The target was a bacterial acyltransferase.

Target sequence: MITPSELISFPGGRLEIGNSVYINRGTTISAFKSVTIGNNCQIGTHCIITDNDLHSAEDHLARPESRPVVIEDDTWLGTRVIVLKGVTIGRGSSIGAGSVVTRSIPRHSIAAGVPARVIRRLETR

Starting nanobody binder, numbered sequentially along the chain rather than by an antibody scheme: QVQLQESGGGLVQAGGSLRLSCAVSGILSRLRHVYWYRQAPGKQRELVAIILYNGDTAYADSAKGRFTISRDNTKNTVYLQMDNLKPEDTAVYYCNADDLAGLYWGQGTQVTVSS

The two are predicted to dock like this:
């Protein structure tokens, strides 16, 4: 179920969303190259998921760099989570509210913070 | 709308214990994450513990081995059991919850640990 959100795929970009995905209102997903969201993901309100550079106004003439973002199956993003370019969030992981994810998160992990860090690896399944 | 109210703070000597409670006005089982944060004077608010709706927990390094987060859905309450308290644990402790539709904060409860 997707509530009012901004899902943006630029020319040549791919946005793929799996089955049973819940995206809450106010979330923005920007795909310049590739953003993939797997099955059974739950994404909180006002998240930002982007595979491209979020340039400051001072660098508006620079060409944005993009790298694919992958949010694997069974992932939960808390409210106001930001996922930056090139990040893979591994299967079965939970990202705490307000986190900024700048580096990939292993599967079956709880991560939080600015920048997000893995706080705990969960037992398998 | 969900409202959170913390209680159980107070003054305790080093080595002592306190149990904080976070009473939830809504249905606790619908909250996806419940957190305890703390903020000492002059410091940024920091995460202490997380409990997921399925019961999984995680703790910041400063809390591991001493603090336990738990939930009781029948009482609509989340707890933070704090054992072996140290003066550096002195802070205002905040309950915070996320139901994916909103993010809710309590008012905070003061914990003061004297040496």
């Amino acid at each position: 179920m997707i509530t009012p959100s901004e899902l943006i795929s630029f020319p040549g970009g791919r946005l793929e969303i799996g089955n049973s995905v819940y995206i809450n209102r106010g979330t923005t997903i920007s795909a310049f190259k590739s953003v993939t969201i797997g099955n059974n993901c739950q994404i909180g309100t006002h998240c930002i998921i982007t595979d491209n550079d979020l340039h400051s106004a001072e660098d508006h003439l620079a060409r944005p760099e993009s790298r694919p973002v992958v949010i694997e199956d069974d992932t939960w993003l808390g409210t106001r989570v930001i996922v930056l370019k090139g990040v893979t969030i591994g299967r079965g992981s939970s990202i705490g509210a307000g986190s900024v994810v700048t580096r990939s998160i292993p599967r079956h992990s709880i991560a939080a913070g600015v920048p997000a860090r893995v706080i705990r690896r969960l037992e398998t399944r | 709308q969900v409202q959170l109210q913390e209680s159980g703070g107070g003054l305790v000597q080093a080595g002592g214990s306190l149990r904080l409670s976070c009473a939830v006005s809504g249905i606790l089982s619908r909250l996806r994450h419940v957190y305890w944060y703390r903020q000492a004077p002059g410091k940024q608010r920091e995460l202490v513990a997380i409990i997921l709706y399925n019961g999984d927990t995680a703790y910041a390094d400063s809390a591991k081995g001493r603090f336990t987060i738990s939930r009781d859905n029948t009482k609509n309450t989340v707890y933070l059991q704090m054992d072996n308290l140290k003066p550096e644990d002195t802070a205002v402790y905040y309950c915070n919850a996320d139901d994916l539709a909103g993010l809710y904060w309590g008012q905070g409860t003061q914990v003061t640990v004297s040496s």

All structures and binding outcomes described here were computed, and none was measured.

## Variant 1: R32->K

The predicted affinity of the R32->K variant came out ahead of that of the starting design, and it became the reference for subsequent comparisons. In CDR1 of the binder, arginine and lysine both lay against the target's W76. Lysine retained the positive charge with a smaller terminal group, which may have been easier to accommodate, but the contacts offered no explanation for the gain.

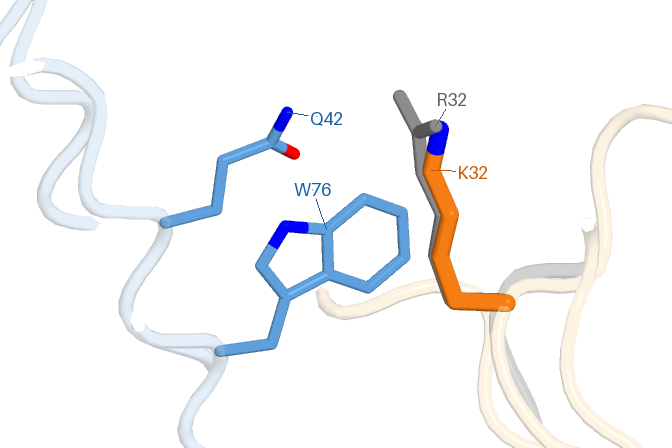
The R32->K replacement near the target's Q42 and W76, with the old side chain in gray, the new one in orange and target residues in blue. Each close-up shows one of several predicted models, with close polar atoms joined by dashes; some don't hold up in repeat predictions, and the text doesn't count them.

## Variant 2: L100->W

When the binder took on L100->W, the result was a large loss of predicted binding. In the reference, L100 of CDR3 rested against the target's Q42 and G44, and its backbone formed hydrogen bonds with the target's N24 and the backbone of T45. With tryptophan, the complex could not be modelled reliably. The indole was probably too bulky for a site where the binder's main chain approached so closely.

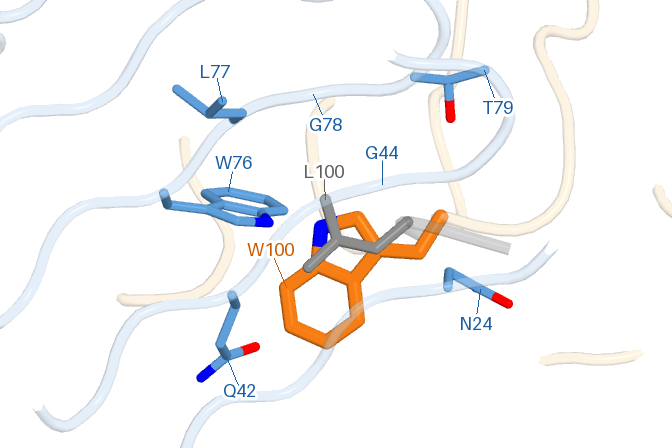
The L100->W replacement with the target's N24, Q42, G44 and W76 to T79.

## Variant 3: D98->A

Within the binder, the D98->A change sharply decreased the computed affinity for the target. This CDR3 aspartate had formed hydrogen bonds to both the side chain and the backbone of the target's T79, while lying against T79 and A97. The alanine variant had no dependable binding geometry. A methyl group cannot accept hydrogen bonds, so the replacement presumably removed a polar anchor of the loop.

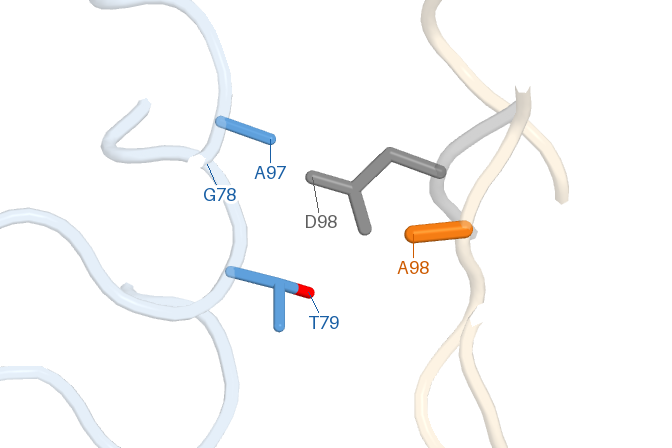
The D98->A variant laid onto the pose of the reference, with the target's G78, T79 and A97.

## Variant 4: G102->I

The G102->I variant was predicted to be a weaker binder than the reference. Like glycine, isoleucine at this CDR3 position only grazed the target's T79. Nearby, the binder's A101 gained a backbone hydrogen bond to the target's T45, but its L103 lost contact with T79. These shifts suggested that the branched side chain had disturbed the loop while adding little packing of its own.

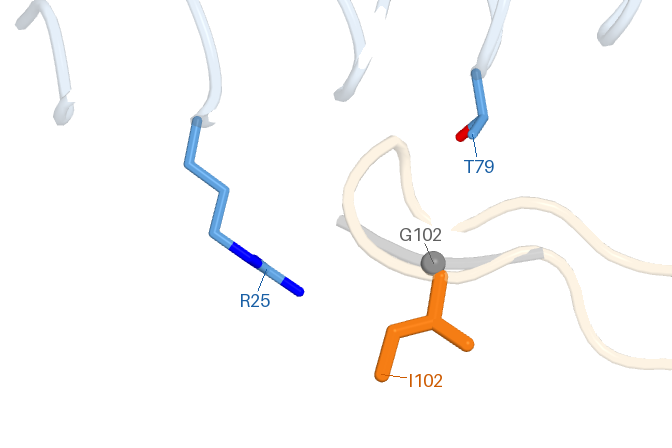
The G102->I replacement near the target's R25 and T79.

## Variant 5: Y35->H

The modelled affinity of the Y35->H variant fell far behind that of the reference. The binder's Y35, in CDR1, had covered the target's G96 and A97 and formed a hydrogen bond to the A97 backbone. With histidine, the placement of the binder became uncertain. The shorter side chain probably could not reproduce the reach of the tyrosine ring and its hydroxyl group.

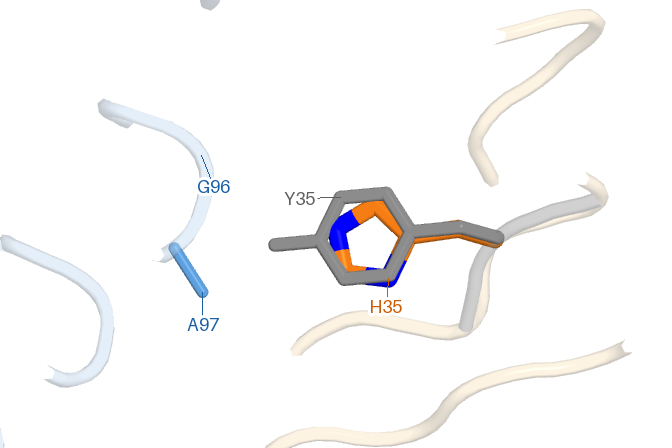
The Y35->H replacement opposite the target's G96 and A97.

## Variant 6: L100->H

Giving the binder L100->H resulted in a loss of predicted binding. Histidine preserved the backbone hydrogen bond to the target's N24, lay against Q42, I43, G44 and W76, and added hydrogen bonds to the target backbone at Q42, I43, G44 and L77. However, the main-chain pairing with the target's T45 disappeared. The new bonds may not have repaid that loss and the cost of taking a polar ring out of water.

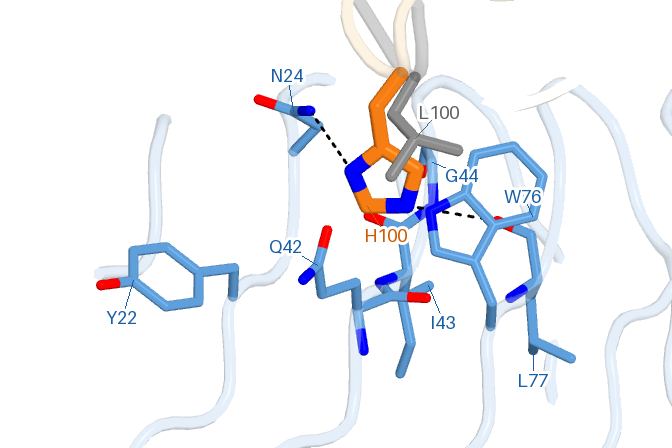
The L100->H replacement among the target's Y22, N24, Q42 to G44, W76 and L77.

## Variant 7: L100->Y

The L100->Y change greatly decreased the binder's predicted affinity. As with tryptophan, no credible arrangement of the complex emerged to replace the one in which leucine met the target's Q42 and G44. Every ring tested here had fared worse than leucine, and the larger rings worst, which pointed to a confined site suited to a moderate aliphatic side chain.

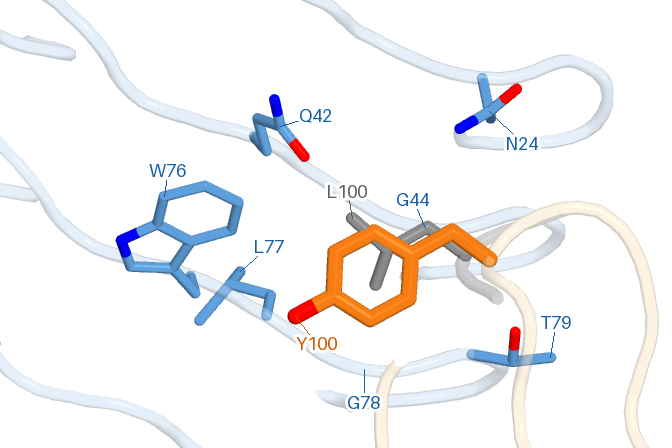
The L100->Y replacement with the target's N24, Q42, G44 and W76 to T79.

## Variant 8: N54->Y

Set against the reference, the N54->Y variant was a weaker binder in the predictions. Neither asparagine nor tyrosine at this CDR2 position made persistent contact with the target, so the interface did not account for the decline. An effect on the shape of the loop was possible, since asparagine often supports turns.

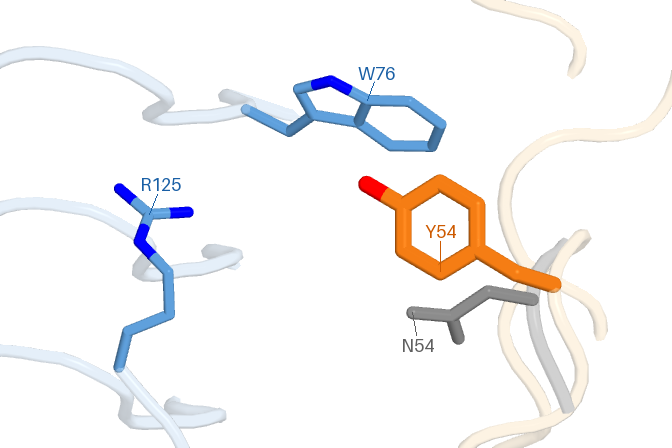
The N54->Y replacement with the target's W76 and R125.

## Variant 9: Y53->F

The computed affinity of the Y53->F variant came out about even with that of the reference, which was retained. Both rings lay against the target's W76 from CDR2. The tyrosine hydroxyl therefore appeared dispensable, with the aromatic ring sufficient for the contact.

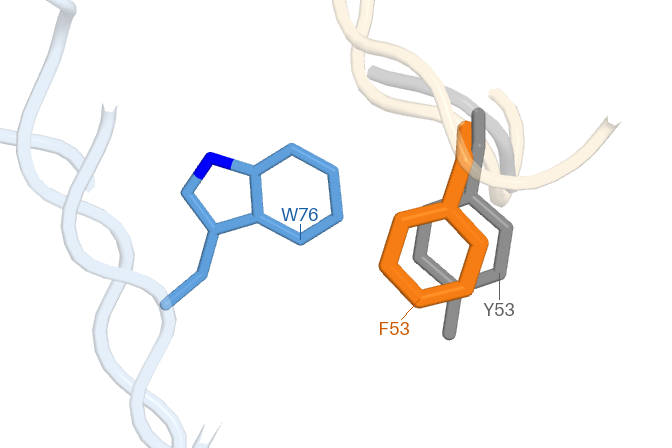
The Y53->F replacement beside the target's W76.

## Variant 10: D98->W

With D98->W in the binder, the result was a severe loss of predicted binding. No trustworthy model of the complex was obtained, whereas aspartate had been hydrogen bonded to the target's T79. Since both a small and a large hydrophobic residue had fared badly here, the missing carboxylate seemed the likeliest shared cause, perhaps compounded by crowding in the case of tryptophan.

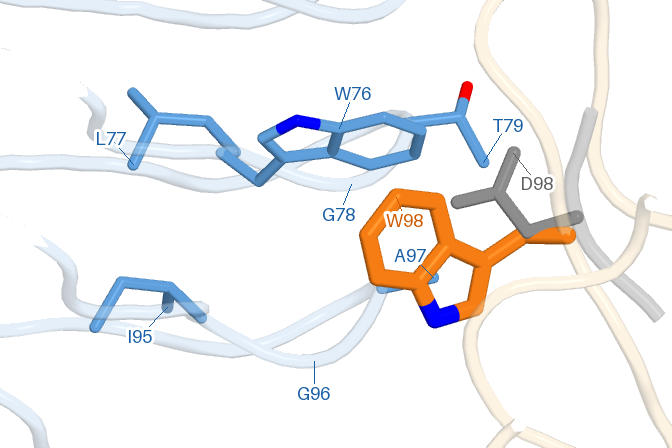
The D98->W replacement facing the target's W76 to T79 and I95 to A97.

## Variant 11: H33->W

The H33->W change decreased the modelled affinity of the binder. Histidine, in CDR1, had only brushed the target's W76, S94, I95 and G96, while tryptophan made firmer contact with W76, L77, G78 and S94. Closer contact thus brought no benefit, possibly because the large, rigid ring could fit only at some cost to its surroundings.

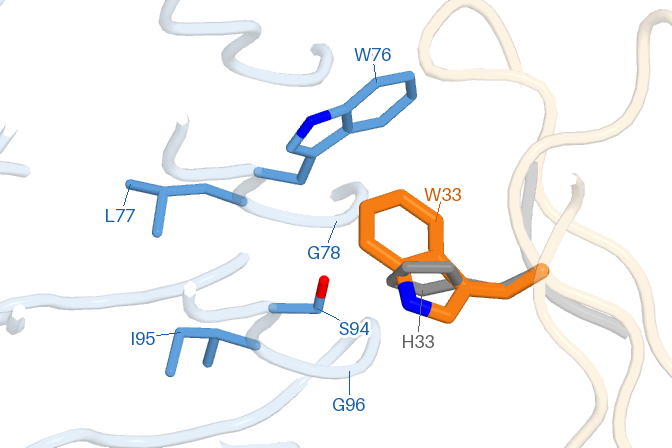
The H33->W replacement against the target's W76 to G78 and S94 to G96.

## Variant 12: D56->W

The D56->W variant was predicted to be a much weaker binder than the reference. The CDR2 aspartate had rested against the target's L122, and after the replacement the binder could no longer be positioned with confidence. Although a leucine neighbour might seem to invite a hydrophobic partner, tryptophan may have been too large, or the aspartate may have been needed to shape the loop.

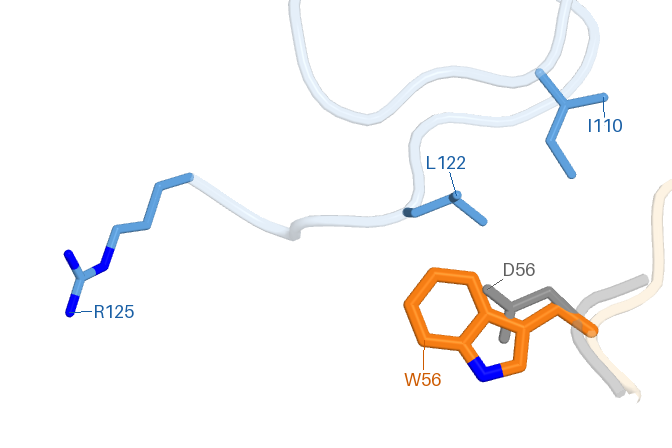
The D56->W replacement near the target's I110, L122 and R125.

## Variant 13: H33->M

The predicted affinity of the H33->M variant exceeded that of the reference, and it became the new reference, carrying K32 and M33. Where histidine had made only glancing contact, methionine settled against the target's W76, G78 and I95. The binder's L100 also gained contact with the target's G78. A flexible, nonpolar chain could plausibly follow this surface in a way that the rigid histidine and tryptophan rings could not.

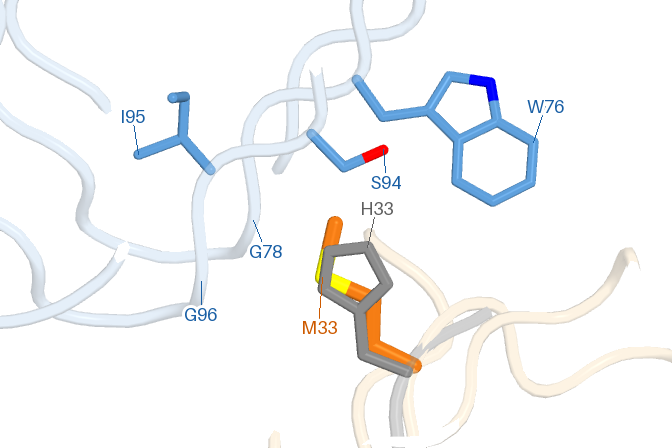
The H33->M replacement with the target's W76, G78 and S94 to G96.

## Variant 14: M33->R

Introducing M33->R into the binder led to a large loss of computed binding. Methionine had fitted against the target's W76, G78 and I95, but the arginine variant yielded no reliable complex. Arginine is also flexible, so flexibility alone was evidently insufficient. Its longer, charged side chain was probably ill suited to burial against this uncharged patch.

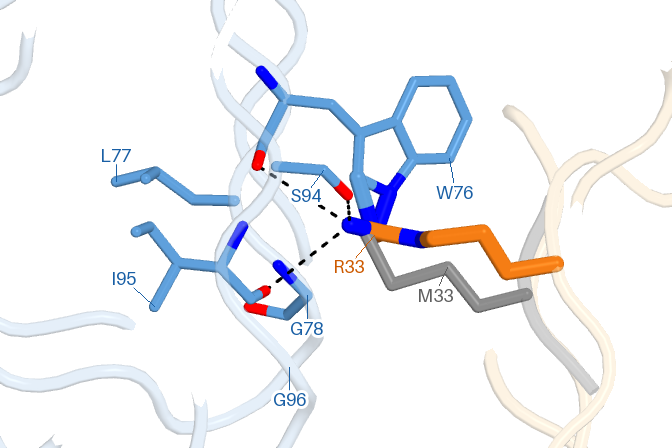
The M33->R replacement facing the target's W76 to G78 and S94 to G96.

## Variant 15: K32->W

The K32->W change increased the binder's predicted affinity, and this variant, with W32 and M33, became the reference. Tryptophan kept the contact that lysine had made with the target's W76 and extended it to Q42. The binder's N54 also came to rest against W76. The gain suggested that position 32 had room for a broad aromatic surface and did not require a positive charge.

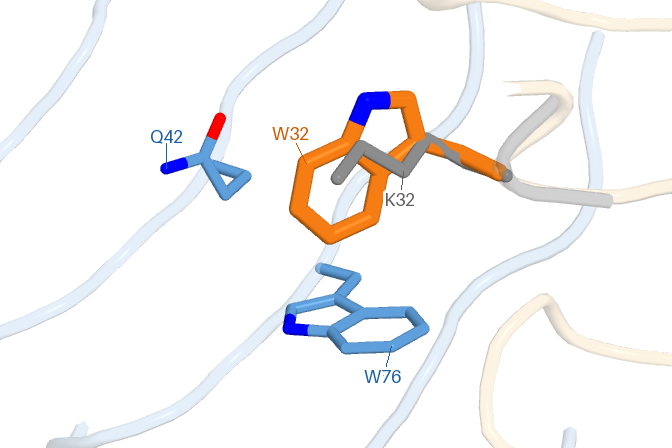
The K32->W replacement beside the target's Q42 and W76.

## Variant 16: Y35->S

Set against the reference, the Y35->S variant was a weaker binder in the models. Serine made no lasting contact with the target, forfeiting the packing of tyrosine against G96 and A97 and its hydrogen bond to the A97 backbone. The neighbouring binder residues also shifted: W32 exchanged the target's Q42 for G78 and S94, and M33 exchanged W76 and G78 for G96. As with histidine, the shorter side chain seemed unable to span the gap, even though serine retained a hydroxyl group.

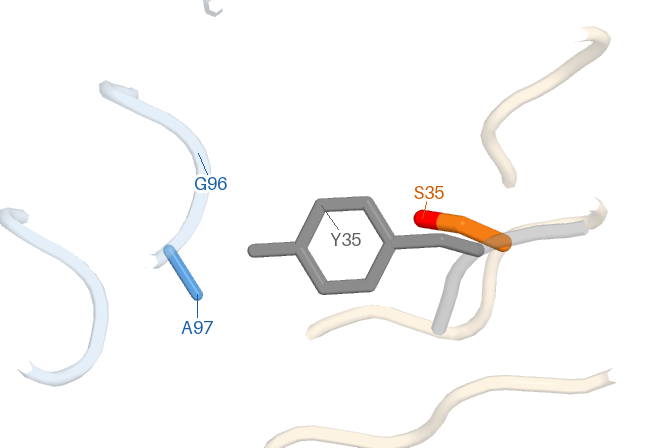
The Y35->S replacement opposite the target's G96 and A97.

## The resulting design and the preferences of the target

The best design overall was variant 15, which differed from the starting binder by R32->W/H33->M. Its interface was modelled with confidence, and it was predicted to bind far better than the starting design.

Final sequence: QVQLQESGGGLVQAGGSLRLSCAVSGILSRLWMVYWYRQAPGKQRELVAIILYNGDTAYADSAKGRFTISRDNTKNTVYLQMDNLKPEDTAVYYCNADDLAGLYWGQGTQVTVSS

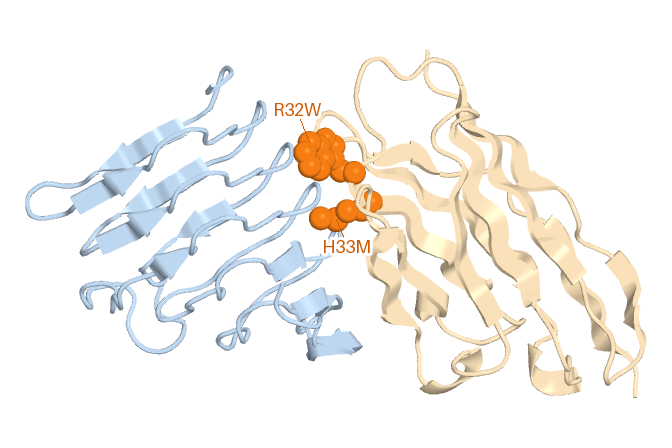
The whole final complex, with the target in pale blue, the binder in pale orange and the side chains of R32->W/H33->M as orange spheres.

The predictions favored a binder that packed around the target's W76 while keeping its hydrogen bonds to the adjacent loops. The gains came from CDR1, with a broad aromatic residue at binder position 32 against the target's Q42 and W76, and a flexible, nonpolar residue at 33 against W76, G78 and I95. Three other binder residues appeared to act as anchors: Y35, long enough to reach the backbone of the target's A97; D98, whose carboxylate engaged the target's T79; and L100, compact enough to sit against the target's Q42, G44 and G78 while its backbone bonded to N24 and T45.

CDR2 extended the interface, with the binder's D56 against the target's L122, and the predictions favored keeping N54 and either tyrosine or phenylalanine at 53. The binder's L52, T57 and A58, which met the target strands around S94, I110 and R120, were never varied, nor was its L103, beside the target's T79 and A97. The replacements to avoid, by these predictions, were rings at binder position 100, loss of the carboxylate at 98, shorter side chains at 35, tryptophan or arginine at 33, and added bulk at 54, 56 or 102. Additional contacts did not in themselves improve predicted binding, and seemed to help only when the side chain suited the size and polarity of its site.